# Reading a minibinder against RimM, one mutation at a time

Our target was ribosome maturation factor RimM from Actinomycetota.

Target sequence: MREPRCLTVAKILCPRGMKGEVQINSLTDFPTRFKPGTTFVLYPPLPHVRWLTIEDAKFRGDKINLKFKEINDRGDAEKLRGHLLEIPIEKAEPLPRGSYWFHQIIGLEVVTTEGKSLGRVVEILRTGANDVYVVRPLGRGKEILIPAIKEVVEEIDLRTGRIMIKVIQGLME

Starting binder: MSKYKRLNQILFVVVKIQQKGIKLSKEEKKKYLKEIEELLKEFEGENKHIERLLRIMYNIIKNN

Here is the predicted structure of the unmutated complex.
């Protein structure tokens, strides 16, 4: 049995419409990777489909609809339900500047601009609008919620393993 | 107001509690806890991450 050497980036949820579109659940924090021309491995493969190439992508809030060049009717789209879209690890492109994979963020130490450590990221919650980092203090203490937005997250430094945040001022409403 | 806007409003209240140490009045706590209970029903089965976020916020506010 061969172990997978791929990153899973999406799960196919359901067909949309009659012309082969599907709705997906993105498993990456950068859904702009789902653009025309991008090719994915289908896992598990179907008998006649191992690779899928995006023809068109539509973004509606936290929902993403994809049309693949290879899938042209609802019946074929239905066969994709529950399957995964993957990319080979050797073909994983660097993310845009300021973008990170979830596995790069989990475990990082969160520090304020004043130098106070708040703990380490133990979980990332995807709400559709903003991701939220769940930070566990090193000692006793309750989990801390950090919205992953530019107004809060000053810097992510993978070399030192730290996320720098600033104290929020007037970020209500 | 959409349920996502209501969720974000509570999220930023919780962030203020944690960063600035504000204390909510008994009436404010009751209001937000009731709102979180309503949001849990409105999001039920829709997004496990939102449900988990709401439960964490509930505990933070309850213990404020």
């Amino acid at each position: 049995m061969r172990e997978p050497r791929c990153l899973t980036v999406a799960k196919i949820l359901c067909p949309r419409g009659m012309k082969g579109e599907v709705q997906i659940n993105s498993l990456t924090d950068f859904p702009t990777r789902f653009k025309p021309g991008t090719t994915f491995v289908l896992y598990p493969p179907l008998p006649h489909v191992r690779w899928l190439t995006i023809e068109d992508a539509k973004f509606r809030g936290d929902k993403i609809n994809l049309k693949f060049k290879e899938i042209n009717d609802r019946g074929d789209a239905e066969k994709l339900r529950g399957h995964l879209l993957e990319i080979p690890i050797e073909k994983a492109e660097p993310l845009p500047r300021g973008s990170y994979w979830f596995h790069q963020i989990i475990g990082l130490e969160v520090v304020t601009t004043e130098g106070k450590s708040l703990g380490r990221v133990v979980e990332i919650l995807r709400t559709g609008a903003n991701d939220v980092y769940v930070v566990r203090p090193l000692g006793r203490g309750k989990e801390i919620l950090i919205p992953a937005i530019k107004e809060v997250v000053e810097e992510i430094d993978l070399r030192t393993g730290r996320i720098m945040i600033k104290v929020i001022q007037g970020l209500m409403e | 107001m959409s349920k996502y806007k209501r969720l974000n409003q509570i999220l930023f209240v919780v962030v203020k509690i944690q960063q600035k140490g504000i204390k909510l009045s008994k009436e404010e706590k009751k209001k937000y806890l009731k709102e979180i209970e309503e949001l849990l029903k409105e999001f039920e089965g829709e997004n496990k991450h939102i449900e988990r976020l709401l439960r964490i916020m509930y505990n933070i506010i309850k213990n404020n």

Every structure here was computed rather than measured, so take each effect on binding as a prediction.

## Round 1: leucine 11 to valine

As a result of changing binder leucine 11 to valine, predicted affinity fell sharply. Leu11, on the first helix, had rested against the target's Leu145 and Pro147, but the variant had no reliable pose. Valine is shorter and less comfortable in a helix, and either could have mattered.

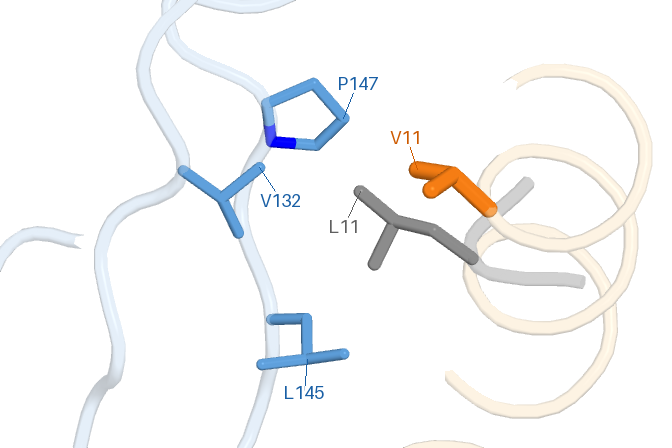
Leucine 11 to valine near target Val132, Leu145 and Pro147, with the old side chain gray, the new one orange and target residues blue. Here and below, any dashes link polar atoms that lie close in one sampled model; some don't hold up in repeat predictions, and the text doesn't count them.

## Round 2: glutamine 18 to serine

Here was my read on glutamine 18 to serine: probably a large loss in predicted affinity. Further along the first helix, Gln18 had hydrogen-bonded to the backbone of target Glu143 and Leu145 while touching Ile144. The variant could not be placed with confidence, perhaps because serine was too short to make those bonds.

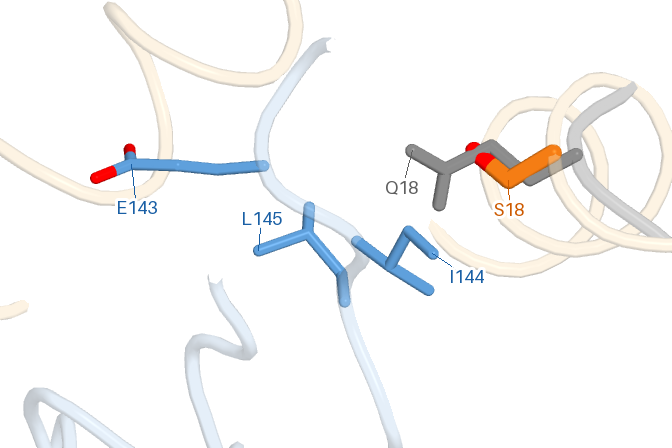
Glutamine 18 to serine, overlaid on the earlier pose, with target Glu143, Ile144 and Leu145.

## Round 3: leucine 53 to phenylalanine

Applied to the parent sequence, leucine 53 to phenylalanine strongly disfavored modelled binding. Leu53, on the third helix, had nestled among the target's Leu125, Val132 and Leu145. With phenylalanine, no dependable pose emerged. The ring was still hydrophobic, so I suspected its size and shape.

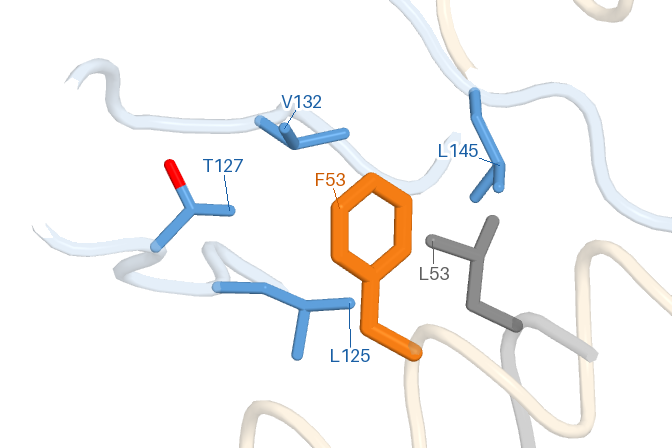
Leucine 53 to phenylalanine beside target Leu125, Thr127, Val132 and Leu145.

## Round 4: glutamine 19 to leucine

For the glutamine 19 to leucine variant, the computed strength of binding grew. On the first helix, Gln19 had touched target Val167 and Ile168 and hydrogen-bonded to the latter's backbone. Leucine traded those contacts for Ile146 and Ile165, and a nonpolar side chain plausibly suited such greasy surroundings better.

Meanwhile, the binder's Lys16 gained a hydrogen bond to the backbone of target Met172, and its Phe12 lost touch with that methionine. This variant became the parent sequence.

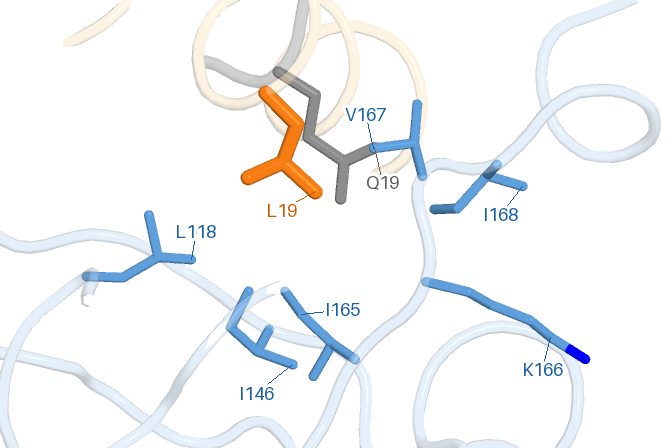
Glutamine 19 to leucine among target Leu118, Ile146, Ile165, Val167 and Ile168.

## Round 5: isoleucine 56 to alanine

The predicted change in binding for isoleucine 56 to alanine was essentially nil. Both side chains reached target Leu145 from the third helix, although binder Leu11 lost contact with Leu145 and binder Arg52 stopped packing against target Glu123. Bulk here seemed dispensable, but with nothing gained, Ile56 stayed.

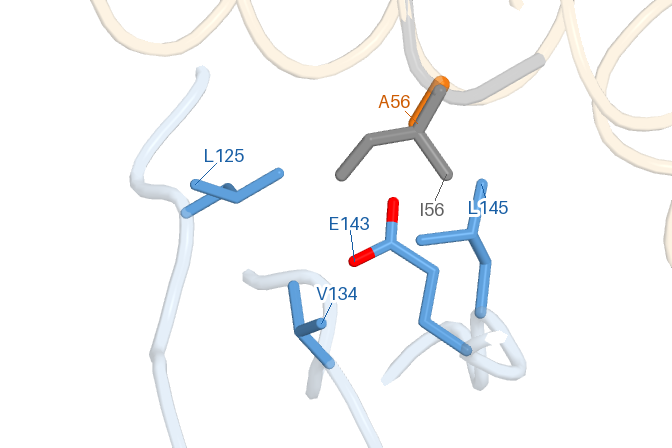
Isoleucine 56 to alanine near target Leu125, Val134, Glu143 and Leu145.

## Round 6: methionine 57 to phenylalanine

With methionine 57 changed to phenylalanine, predicted affinity decreased. Next door on the third helix, Met57 had only grazed target Leu145, whereas the ring pressed against it. But the binder's Leu11 and Ile60 both lost Leu145, and its Leu19 lost target Ile165. The new contact may have come at the expense of the surrounding fit.

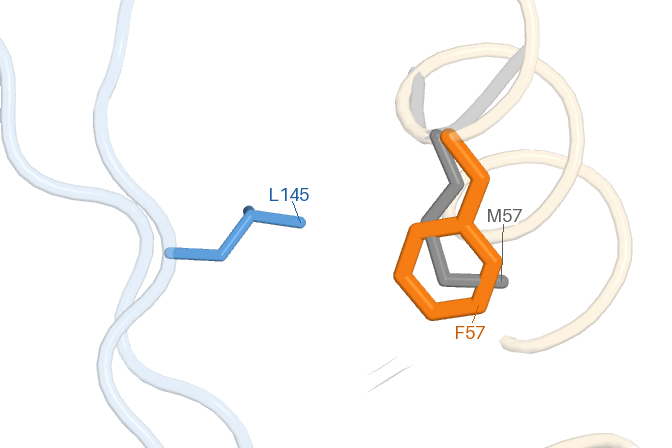
Methionine 57 to phenylalanine beside target Leu145, with the old binder overlaid on the new pose.

## Round 7: valine 14 to lysine

I read valine 14 to lysine as a probable steep loss in modelled affinity. Val14, on the first helix, had hardly brushed target Leu145, yet the variant had no trustworthy pose. That faint contact did not explain the result. Possibly a long, charged side chain disturbed the hydrophobic packing nearby.

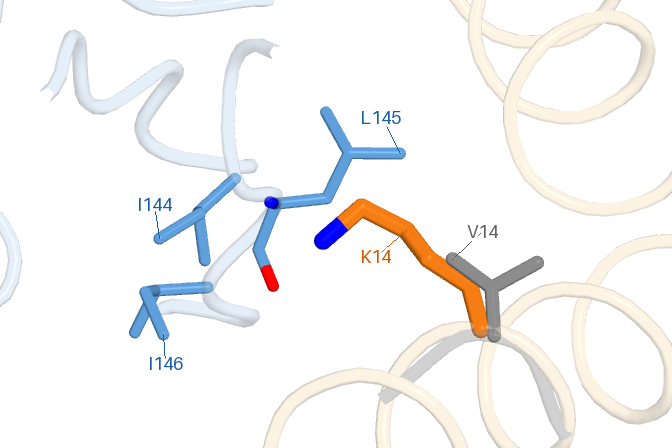
Valine 14 to lysine, overlaid on the earlier pose, with target Ile144, Leu145 and Ile146.

## Round 8: arginine 52 to leucine

In the parent sequence, arginine 52 to leucine weighed heavily against predicted binding. From the third helix, Arg52 had formed salt bridges with target Glu123 and Glu143 and lain against Glu123 and Leu125. Leucine kept only a glancing touch on Leu125. The pose shifted, and binder Lys16 lost its hydrogen bond to target Met172. The charge pairing had probably helped hold the binder in register.

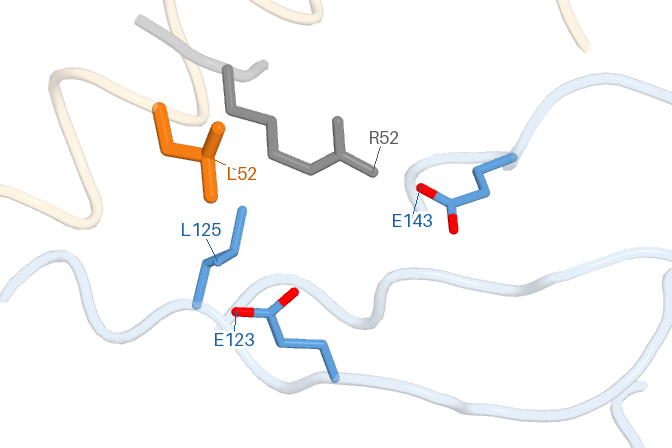
Arginine 52 to leucine with target Glu123, Leu125 and Glu143.

## Round 9: leucine 19 to tyrosine

For the leucine 19 to tyrosine variant, the expected strength of binding shrank. Tyrosine kept the contact with target Ile165 but exchanged Ile146 for Val167. Its polar hydroxyl may have been a poor match for this hydrophobic patch, so Leu19 remained.

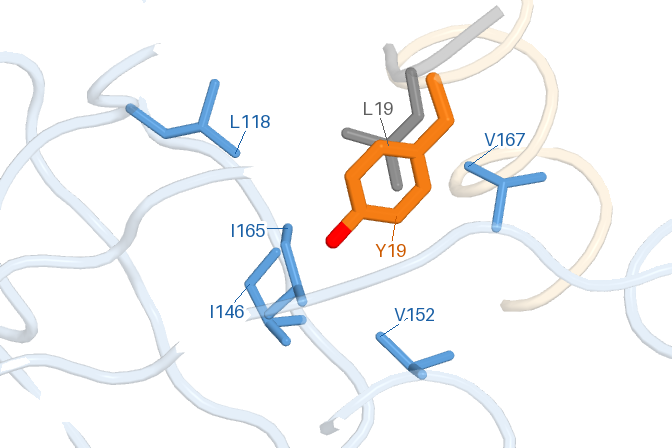
Leucine 19 to tyrosine among target Leu118, Ile146, Val152, Ile165 and Val167.

## Round 10: leucine 53 to tryptophan

The computed change in binding for leucine 53 to tryptophan was a large decrease. The leucine's fit against target Leu125, Val132 and Leu145 again gave way to an uncertain pose. Together with phenylalanine, this suggested a site too tight for aromatic rings.

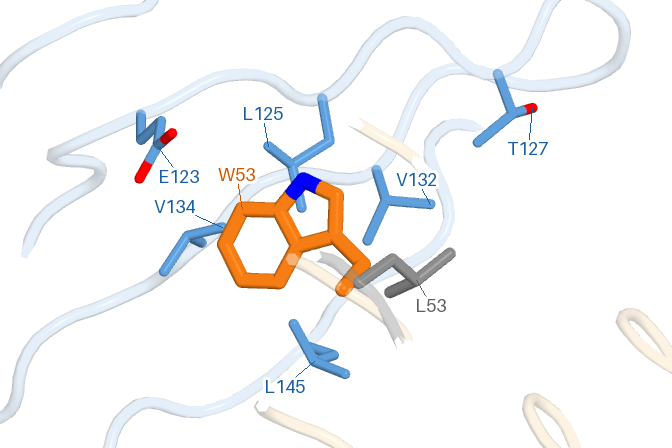
Leucine 53 to tryptophan, overlaid on the earlier pose, near target Leu125, Val132, Val134 and Leu145.

## Round 11: phenylalanine 12 to methionine

After phenylalanine 12 was changed to methionine, predicted affinity held. On the first helix, Phe12 had leaned on target Ile149 and Leu171. Methionine kept Ile149 and reached Pro147 instead of Leu171, while binder Lys20 gained a hydrogen bond to the backbone of target Ile168. One sizeable hydrophobic residue apparently stood in for another, and Phe12 was retained.

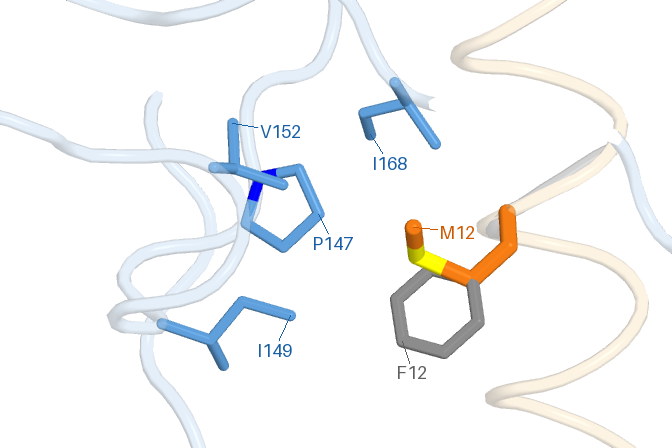
Phenylalanine 12 to methionine near target Pro147, Ile149, Val152 and Ile168, with the old binder overlaid on the new pose.

## Round 12: histidine 49 to tyrosine

My read on histidine 49 to tyrosine was probably no real difference in modelled affinity. Early in the third helix, His49 had lain against target Leu125 and Arg126 and hydrogen-bonded to the arginine's backbone. Tyrosine preserved the packing without the bond, which suggested that the bond was not essential. The parent sequence stood.

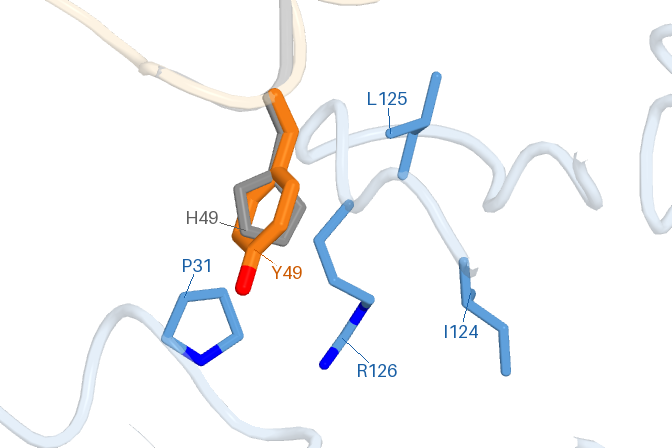
Histidine 49 to tyrosine near target Ile124, Leu125 and Arg126, with the old binder overlaid on the new pose.

## Round 13: glutamine 18 to leucine

Introduced into the parent sequence, glutamine 18 to leucine strongly disfavored predicted binding. No convincing pose was found. Leucine had more bulk than serine, but no amide to bond with the backbone of target Glu143 and Leu145. Taken together, the two mutations suggested that this position needed both reach and polarity.

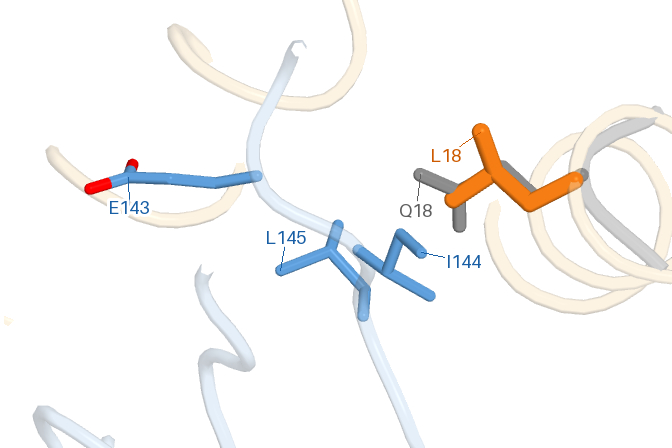
Glutamine 18 to leucine, overlaid on the earlier pose, with target Glu143, Ile144 and Leu145.

## Round 14: histidine 49 to aspartate

In the histidine 49 to aspartate variant, the computed strength of binding persisted. Aspartate kept both the packing against target Leu125 and Arg126 and the hydrogen bond to the Arg126 backbone. Since an aromatic ring and a small acid had each served, the position looked permissive. His49 stayed.

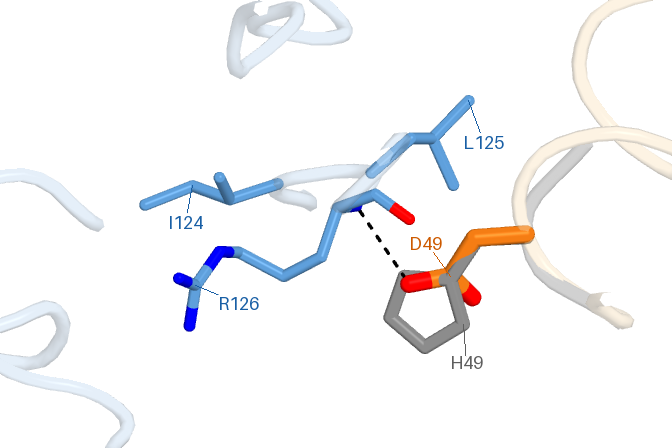
Histidine 49 to aspartate beside target Ile124, Leu125 and Arg126.

## Round 15: leucine 19 to phenylalanine

The predicted change in binding for leucine 19 to phenylalanine was negligible. The ring kept target Ile146 and Ile165 and added Leu118, Ile144 and Val167, but binder Gln18 lost its hydrogen bond to the target's Glu143 backbone. Those effects may have cancelled, and Leu19 stayed. That phenylalanine was tolerated also pointed to the hydroxyl as tyrosine's problem here.

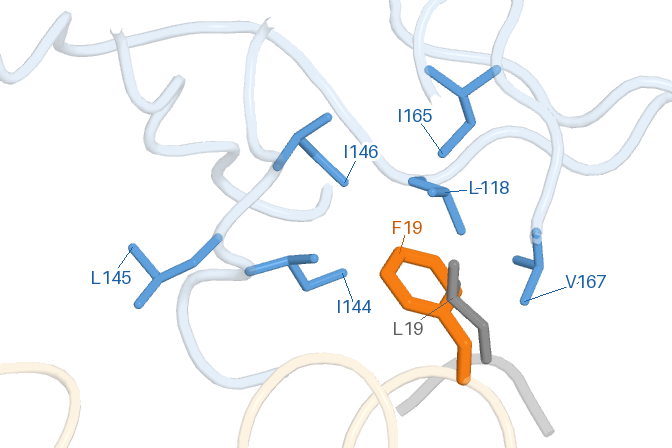
Leucine 19 to phenylalanine among target Leu118, Ile144, Ile146, Ile165 and Val167.

## Round 16: isoleucine 56 to tyrosine

When isoleucine 56 became tyrosine, predicted affinity held about level. Besides target Leu145, tyrosine touched Leu125, Val134 and Glu143 and hydrogen-bonded to Glu123. However, binder Arg52 lost its salt bridge to Glu143. As with alanine, size here seemed to matter little, and the mutation was not kept.

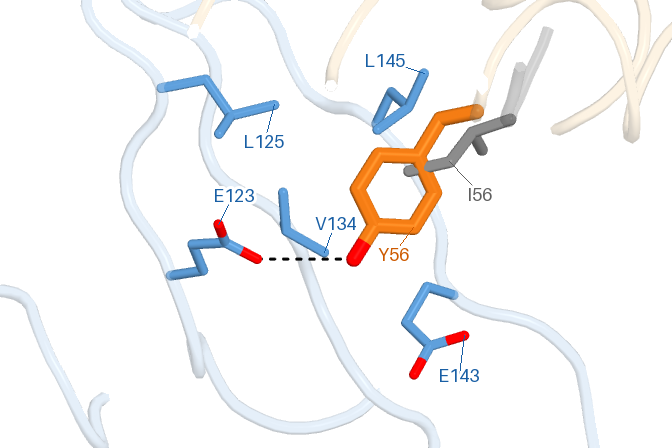
Isoleucine 56 to tyrosine with target Glu123, Leu125, Val134, Glu143 and Leu145.

## Round 17: lysine 16 to tyrosine

Here was my read on lysine 16 to tyrosine: probably a gain in predicted affinity. On the first helix, Lys16 had touched target Met172 and hydrogen-bonded to its backbone. Tyrosine gave up the bond but settled against Met1, Leu171 and Met172, and binder Phe12 picked up target Leu7, Ile89 and Pro147.

There were costs: binder Leu11 lost target Pro147, Leu19 lost Ile165, and Asn47 lost its hydrogen bond to the Arg126 backbone. The broader hydrophobic packing presumably outweighed them, and this mutation was carried forward.

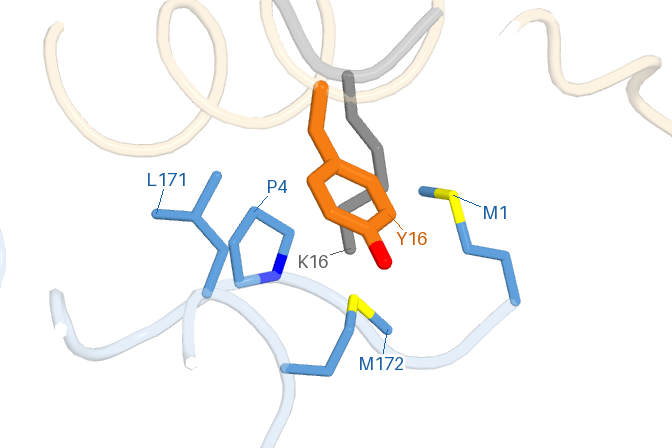
Lysine 16 to tyrosine near target Met1, Pro4, Leu171 and Met172, with the old binder overlaid on the new pose.

## What this target wanted from a binder

The best design combined glutamine 19 to leucine with lysine 16 to tyrosine. Its interface was modelled with confidence, and its predicted binding was far better than that of the starting binder.

Final sequence: MSKYKRLNQILFVVVYIQLKGIKLSKEEKKKYLKEIEELLKEFEGENKHIERLLRIMYNIIKNN

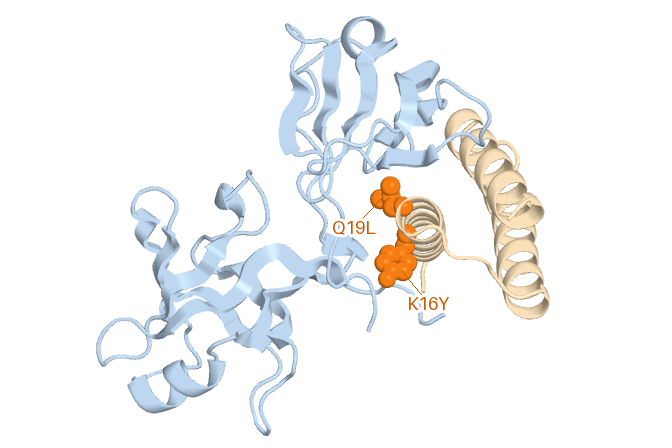
The whole final complex, with the target pale blue, the binder pale orange and the side chains that differ from the start as orange spheres.

The predictions favored a closely fitted hydrophobic center around the target's Leu145, with binder Leu11 and Leu53 kept as leucines. They also favored two polar anchors on the binder: Gln18, for the backbone of target Glu143 and Leu145, and Arg52, for the charge of target Glu123.

Along the binder's first helix, they preferred tyrosine at 16, against the target's chain ends, and a sizeable hydrophobic residue at 12. Position 19 did best with leucine or phenylalanine, although Leu19 was no longer a clear contact in the final model. Positions 49 and 56 accepted quite different side chains.

The models argued against removing either anchor, shortening Leu11, or placing lysine at 14, tyrosine at 19, or aromatic rings at 53 and 57. Extra contacts alone did not reliably improve predicted binding, particularly when a neighboring residue lost its own hold on the target.